The starting design is an antibody Fv that sits on calmodulin from Anaeramoeba flamelloides, making nearly all its contacts through the heavy chain. Every structure and binding effect described here is a computational prediction, with nothing measured.

The target sequence is MSTGPTDEELKKAFDLIDTDGNGTLDETEIKKLFAQFGQELTDEEYKQMMSEVDTDGNGVIDFDEFKRMFRD

The starting design is VH: QVQLQQSGAELVKPGASVKISCKASGYTNRFYLINWVKQRPGKGLEWIGQILQNIGKANYNGKFKGKATLTADKSSSTAYMQFSSLTSEDSAVYFCARLNLLLRTTFAYWGQGTTLTVSS VL: DIQMTQTTSSLSASLGDRVSISCRASQDISKYVNWYQQKPDGTVKLLIHYADKLQSGVPSRFSGSGFGTDYSLTITNLEQEDIATYFCQQDLTYPATFGAGTKLEIK

Numbering runs sequentially along each chain, with no antibody scheme applied. Binder residues are labelled heavy or light, and unlabelled residues belong to the target.

In CDR-H3, heavy L101 and heavy L102 together cover a hydrophobic surface formed by A13, F34, F37, F66 and F70. Heavy F31 in CDR-H1 rests on M49, V53 and M69, while in CDR-H2 heavy L52 meets F34 and heavy I55 lies along E45, Q48 and M49. Salt bridges join heavy K57 to E45, heavy K74 to E52 and heavy R98 to D72. This is the first parent sequence, the best design so far, against which a mutant is judged.

Does heavy F31->Y/L101->G do anything to binding at all? Yes, it is predicted to weaken it. The tyrosine keeps the old contacts and adds hydrogen bonds to E52 and the backbones of M49 and M69. Glycine, having no side chain, gives up F34, F37 and F70. That lost packing probably outweighs the new bonds, although neither swap is tested alone.

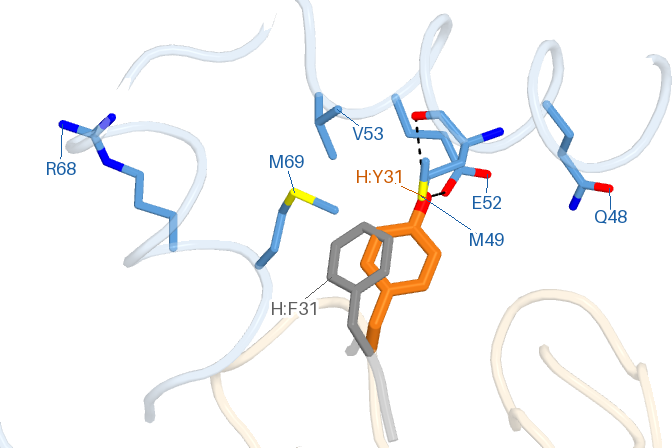
Heavy F31->Y is shown near M49, E52, V53 and M69, with the old side chain gray, the new one orange and target residues blue. Only one of the repeated predictions is pictured each time, with dashes for its possible hydrogen bonds; only those that persist from model to model count as bonds in the text.

Does heavy F31->L/L33->I/Y109->L loosen the binder's hold on the target? No, the modelled hold is about the same. Leucine at heavy 31 reaches the same three residues as phenylalanine, so a ring seems dispensable there. Heavy 33 in CDR-H1 trades Q39 for F34 while keeping F37, and heavy Y109 in CDR-H3 was only brushing T3. With gains and losses elsewhere apparently balancing, the parent sequence stays.

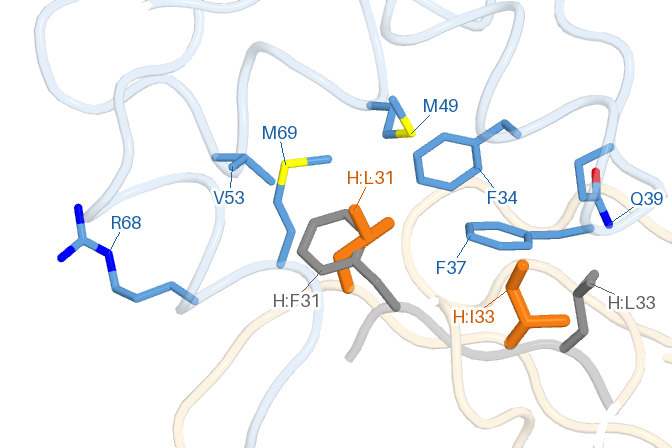
Heavy F31->L/L33->I is shown with F34, F37, Q39, M49, V53 and M69.

Would you keep the heavy L101->M/L102->I mutant or drop it? Keep it, since predicted binding improves. Flexible methionine retains F34, F37 and F70, and isoleucine adds P5 and L10 to its predecessor's A13, F66 and F70. Both remain hydrophobic, and their new shapes seem to fit this surface more fully. The two swaps share the credit and go forward in the new parent sequence.

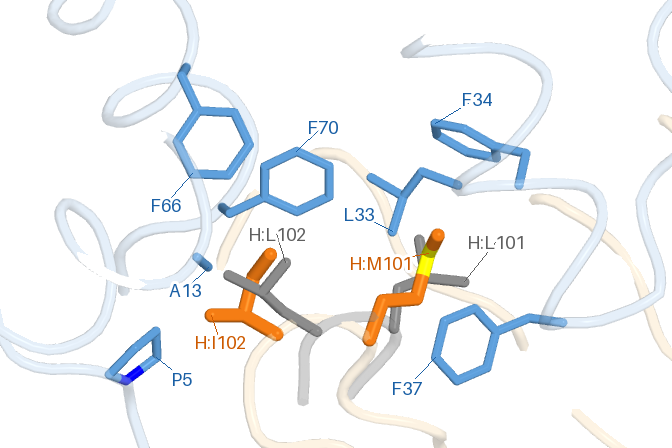
Heavy L101->M/L102->I is shown among P5, A13, F34, F37, F66 and F70.

True or false: with heavy N100->K/I102->V, the binder no longer binds as well as the parent sequence. True, it is expected to bind less well. Where the CDR-H3 asparagine only grazed P5, lysine forms a salt bridge with E9 and a hydrogen bond to the T3 backbone. But the shorter valine touches just F37 and F70, and heavy M101 slips off F34 and F37. The polar gains apparently cannot pay for the thinner hydrophobic core.

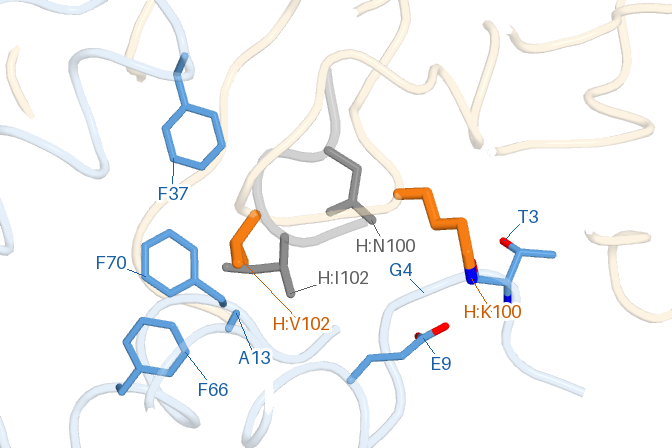
Heavy N100->K/I102->V is shown with T3, E9, A13, F37, F66 and F70.

Is the heavy F31->L/L52->D/L99->E mutant likely to gain or lose affinity? It is predicted to lose a great deal. The complex cannot be placed with confidence, so there are no new contacts to read. In the parent sequence, heavy L52 lies against F34 and heavy L99, in CDR-H3, against F37. Leucine at heavy 31 was tolerated earlier, so suspicion falls on the two carboxylates, which are costly to bury against aromatic rings and face an already acidic target.

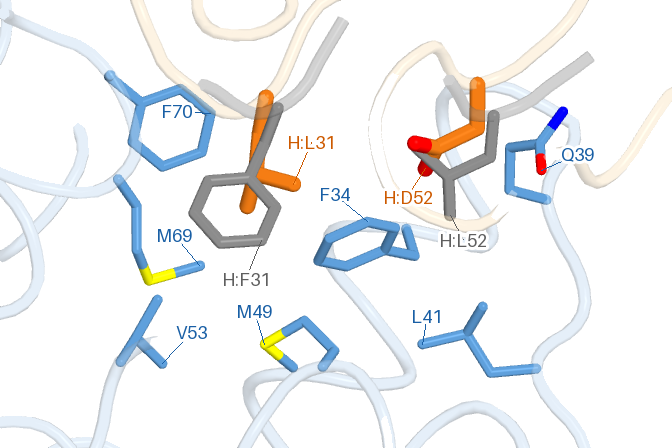
Heavy F31->L/L52->D is shown with F34, Q39, L41, M49, V53 and M69.

Is the mutant with heavy L52->Q/heavy N100->G/light Y94->N worse at binding than the parent sequence? Yes, far worse in the prediction. Glutamine only skims F34 and Q39, and glycine makes little contact, like the asparagine before it. In CDR-L3, the tyrosine's packing on F37 and G38 gives way to a hydrogen bond with the F37 backbone. Heavy Q50 also loses its hydrogen bonds to F37 and Q39. Taking two large side chains away from the target's phenylalanines plausibly loosens this whole region.

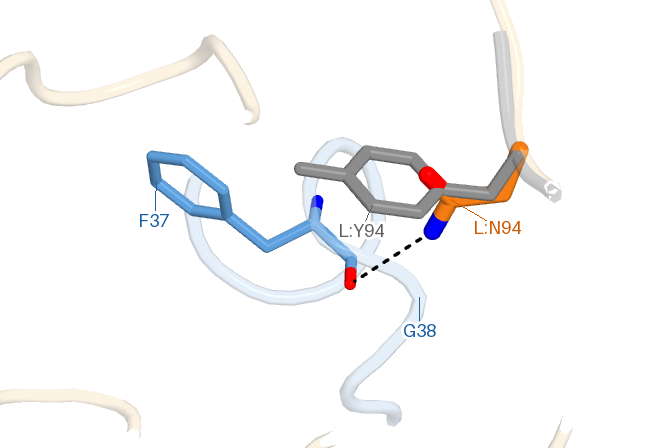
Light Y94->N is shown beside F37 and G38, with the old binder laid onto the new pose.

Does heavy R30->Y/N59->Q/I102->L make any difference to binding? Yes, computed binding weakens. Tyrosine in CDR-H1 cannot replace the arginine's salt bridge to E52. Glutamine in CDR-H2 touches G38 but lacks the asparagine's hydrogen bond to its backbone. Leucine, back at heavy 102, holds only P5 and F70 of isoleucine's five partners. Each swap gives something up, so the blame cannot be assigned to one.

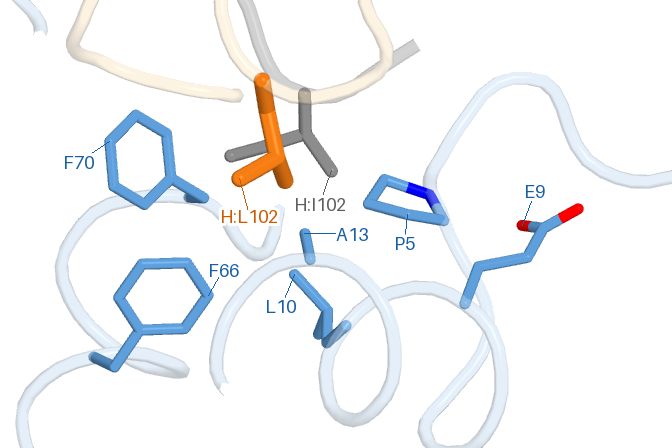
Heavy I102->L is shown with P5, L10, A13, F66 and F70.

May I ask whether heavy N29->F/L99->F/M101->F reduces the binder's hold? Yes, the predicted hold is reduced. Heavy 29 in CDR-H1, only loosely engaged in the parent sequence, now lies against G4, P5 and F70, and heavy 99 keeps F37. At heavy 101, however, the ring scarcely reaches F37 and loses F34 and F70. Three rigid rings may be more than this site can seat well.

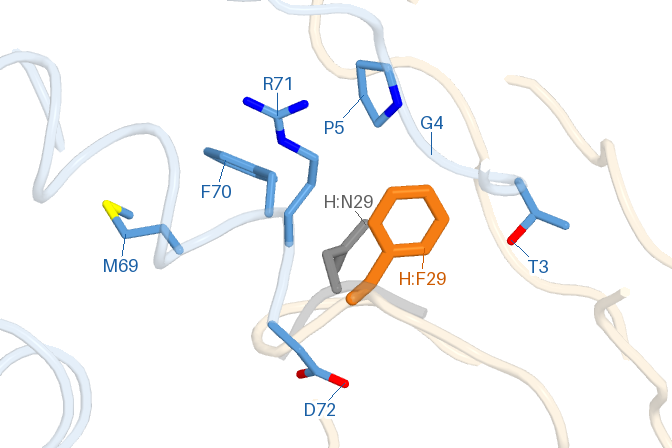
Heavy N29->F is shown with G4, P5, M69, F70, R71 and D72.

Would you keep or drop the mutant with heavy F31->M/heavy L52->K/light S56->G? Drop it, as predicted binding suffers badly. No reliable binding arrangement emerges, leaving only the old contacts to reason from. Light S56 in CDR-L2 had no lasting contact, and methionine keeps heavy 31 hydrophobic. Lysine in place of the leucine against F34 is the likeliest culprit. Acidic, neutral polar and basic replacements at heavy 52 have now all accompanied large losses, though always alongside other swaps.

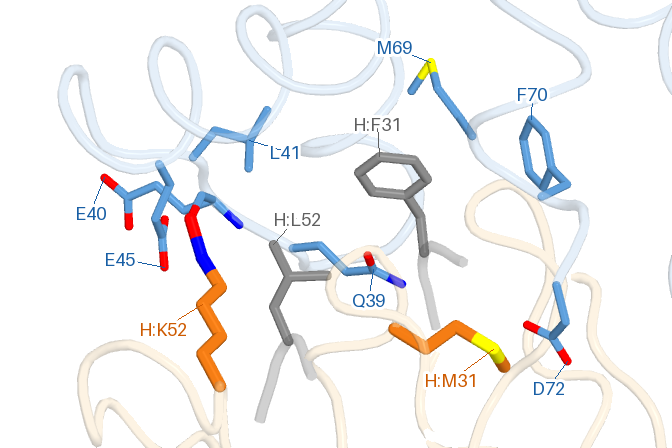
Heavy F31->M/L52->K is shown with Q39, E40, L41, E45, M69 and F70.

True or false: heavy T28->H/I55->R/I102->Y leaves the binder binding less well than the parent sequence. True, according to the prediction. Heavy 28 in CDR-H1 loses its faint contact with R71 and D72. Arginine might seem a good partner for E45, yet it hardly touches that residue and abandons Q48 and M49. Tyrosine keeps P5, L10 and F70 but misses A13 and F66. Compact, branched side chains appear to suit both heavy 55 and heavy 102 better.

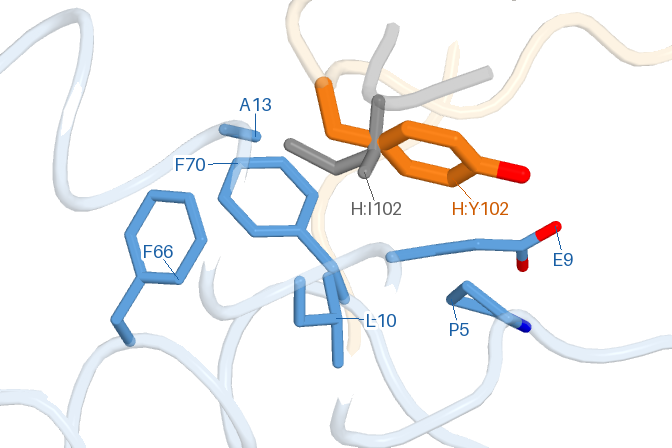
Heavy I102->Y is shown with P5, L10, A13, F66 and F70.

Should the heavy T28->S/Q53->M/N54->V mutant gain or lose affinity? It is predicted to gain. Serine makes a hydrogen bond to the D72 backbone, which threonine only approached. In CDR-H2, valine settles against M49 and E52, where asparagine merely brushed M49, and so extends the nonpolar cover of that helix. Heavy 53 has no stable target contact before or after, so its part is unclear. All three swaps enter the new parent sequence.

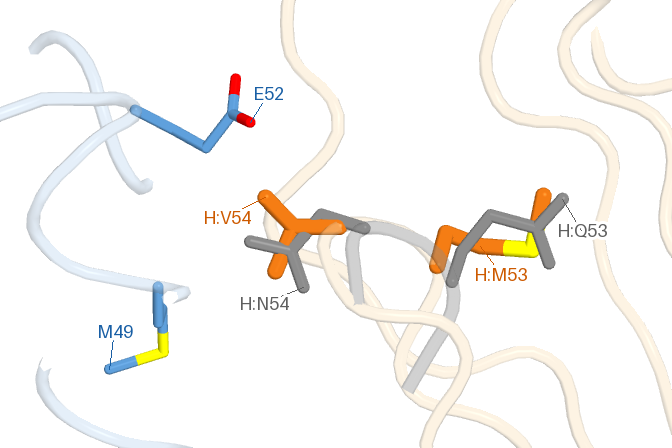
Heavy Q53->M/N54->V is shown near M49 and E52.

Does the mutant with heavy N59->E/heavy N100->D/light S56->T bind worse than this parent sequence? Yes, its modelled binding is worse. Glutamate cannot donate the hydrogen bond that asparagine gave to the G38 backbone, and it ends up near the like-charged E40. The other two positions lose only marginal contacts, with P5 and M1. Heavy S28 and heavy N29 also lose their bonds to the D72 and R71 backbones. Extra negative charge seems a poor match for this acidic target.

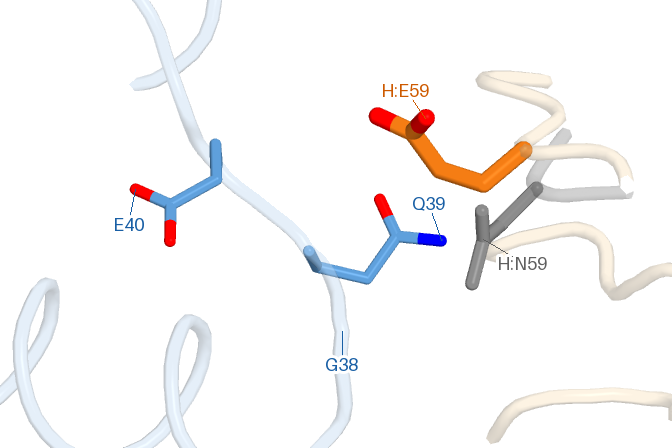
Heavy N59->E is shown beside G38, Q39 and E40.

Does heavy I55->V/N100->H affect binding at all? Not really, it is predicted to be about neutral. Valine lets go of E45 but preserves the packing on Q48 and M49. Histidine lies against P5 and F70 and hydrogen-bonds to the F70 backbone, while heavy I102 loses P5. The changes may simply offset each other, and the parent sequence is retained.

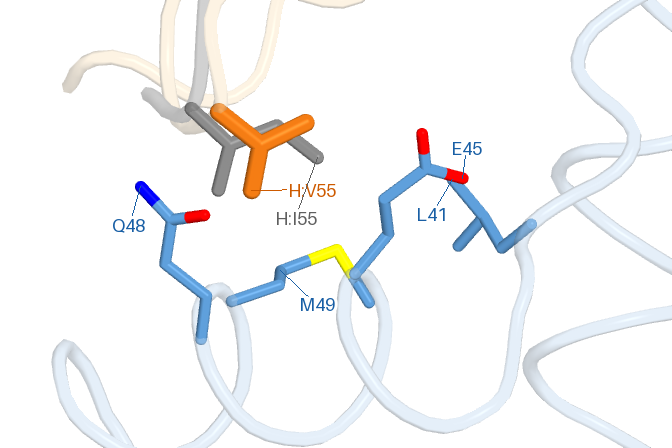
Heavy I55->V is shown with L41, E45, Q48 and M49.

Does heavy I55->S/L103->N lessen the binder's grip on the target? Yes, the computed grip is weaker. Small, polar serine keeps none of isoleucine's contacts with E45, Q48 and M49. In CDR-H3, asparagine only grazes E9, whereas leucine covered both P5 and E9. Set beside the valine mutant, this suggests that heavy 55 can shrink a little, provided it still offers a nonpolar surface, though the loss at heavy 103 may matter too.

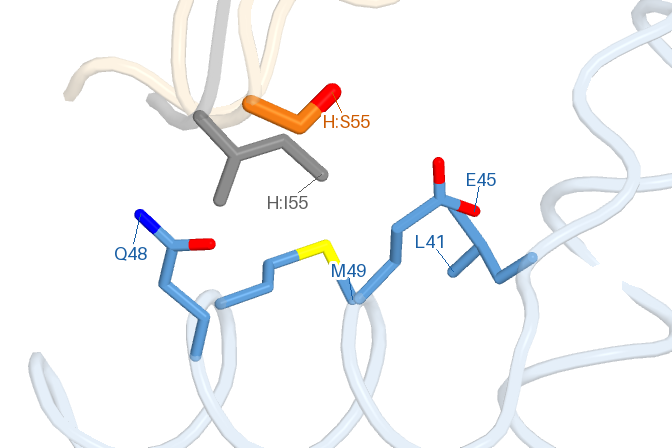
Heavy I55->S is shown with L41, E45, Q48 and M49.

Is the heavy V54->L/M101->F mutant one to keep or to drop? Drop it, because predicted binding suffers. Leucine still touches M49 and E52, and phenylalanine this time reaches F34, F37 and F70, just as methionine does. Heavy N29 loses its bond to the R71 backbone, but there are gains elsewhere, and the contacts do not really explain the result. Touching the same partners need not mean fitting them equally well.

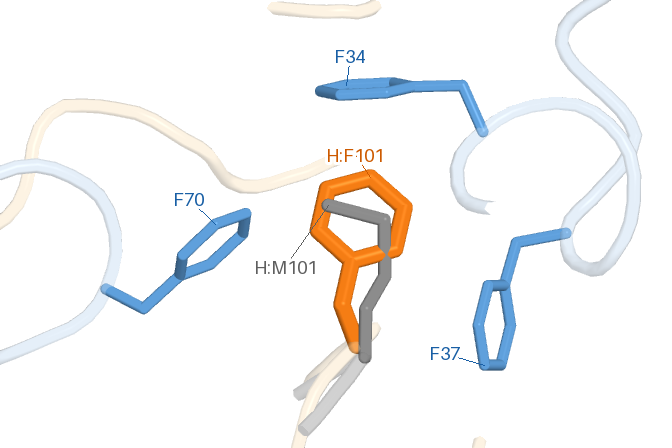
Heavy M101->F is shown among F34, F37 and F70.

True or false: with heavy N29->V/L99->K, the binder falls short of the parent sequence. True, it is expected to bind less well. Valine touches F70 but gives up asparagine's packing on M69 and its hydrogen bond to the R71 backbone. Lysine still lies against F37, though it brings a charge close to that ring. The salt bridge from heavy R30 to E52 and the bond from heavy Q50 to Q39 also disappear, which may add to the cost.

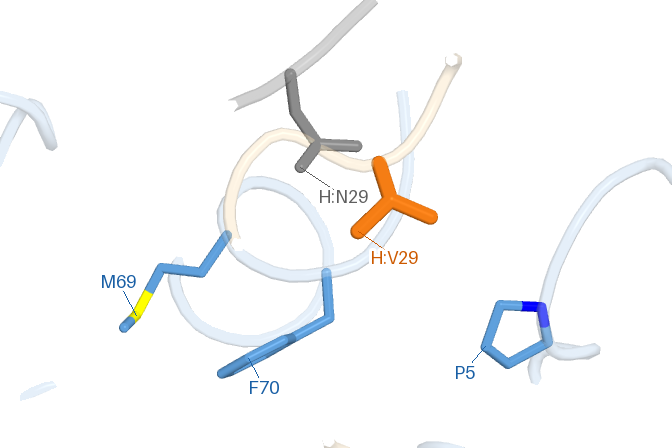
Heavy N29->V is shown with P5, M69 and F70, with the old binder laid onto the new pose.

The best design overall therefore carries heavy T28->S/Q53->M/N54->V/L101->M/L102->I, with the light chain unchanged. It is predicted to bind better than the starting design, and its modelled interface is moderately confident.

Its sequence is VH: QVQLQQSGAELVKPGASVKISCKASGYSNRFYLINWVKQRPGKGLEWIGQILMVIGKANYNGKFKGKATLTADKSSSTAYMQFSSLTSEDSAVYFCARLNMILRTTFAYWGQGTTLTVSS VL: DIQMTQTTSSLSASLGDRVSISCRASQDISKYVNWYQQKPDGTVKLLIHYADKLQSGVPSRFSGSGFGTDYSLTITNLEQEDIATYFCQQDLTYPATFGAGTKLEIK

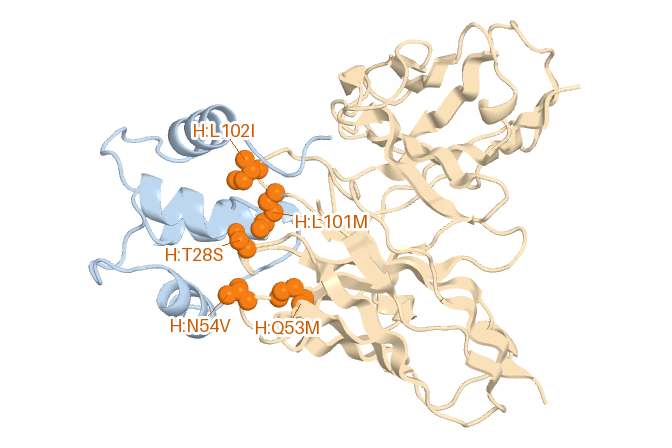
The whole final complex is shown with the target pale blue, the binder pale orange and the side chains that differ from the start as orange spheres.

Although swaps made in groups leave each individual effect uncertain, the predictions favor well-fitted hydrophobic side chains over the target's phenylalanines. That means methionine at heavy 101 against F34, F37 and F70, isoleucine at heavy 102 reaching P5, L10, A13, F66 and F70, leucines at heavy 52 and heavy 99, and tyrosine at light 94. Around M49, they favor phenylalanine or leucine at heavy 31, valine at heavy 54, and isoleucine or valine at heavy 55.

At the rim, the favored design uses short polar side chains at heavy 28, heavy 29 and heavy 59 to bond to the target's backbone, and basic ones at heavy 30, heavy 57, heavy 74 and heavy 98 to pair with E52, E45 and D72. The predictions argue against polar or charged residues at heavy 52, charges at heavy 99, added acidic groups, and either rings or smaller side chains at heavy 101 and heavy 102. Above all, they favor keeping the hydrophobic packing intact over trading it for new hydrogen bonds or salt bridges.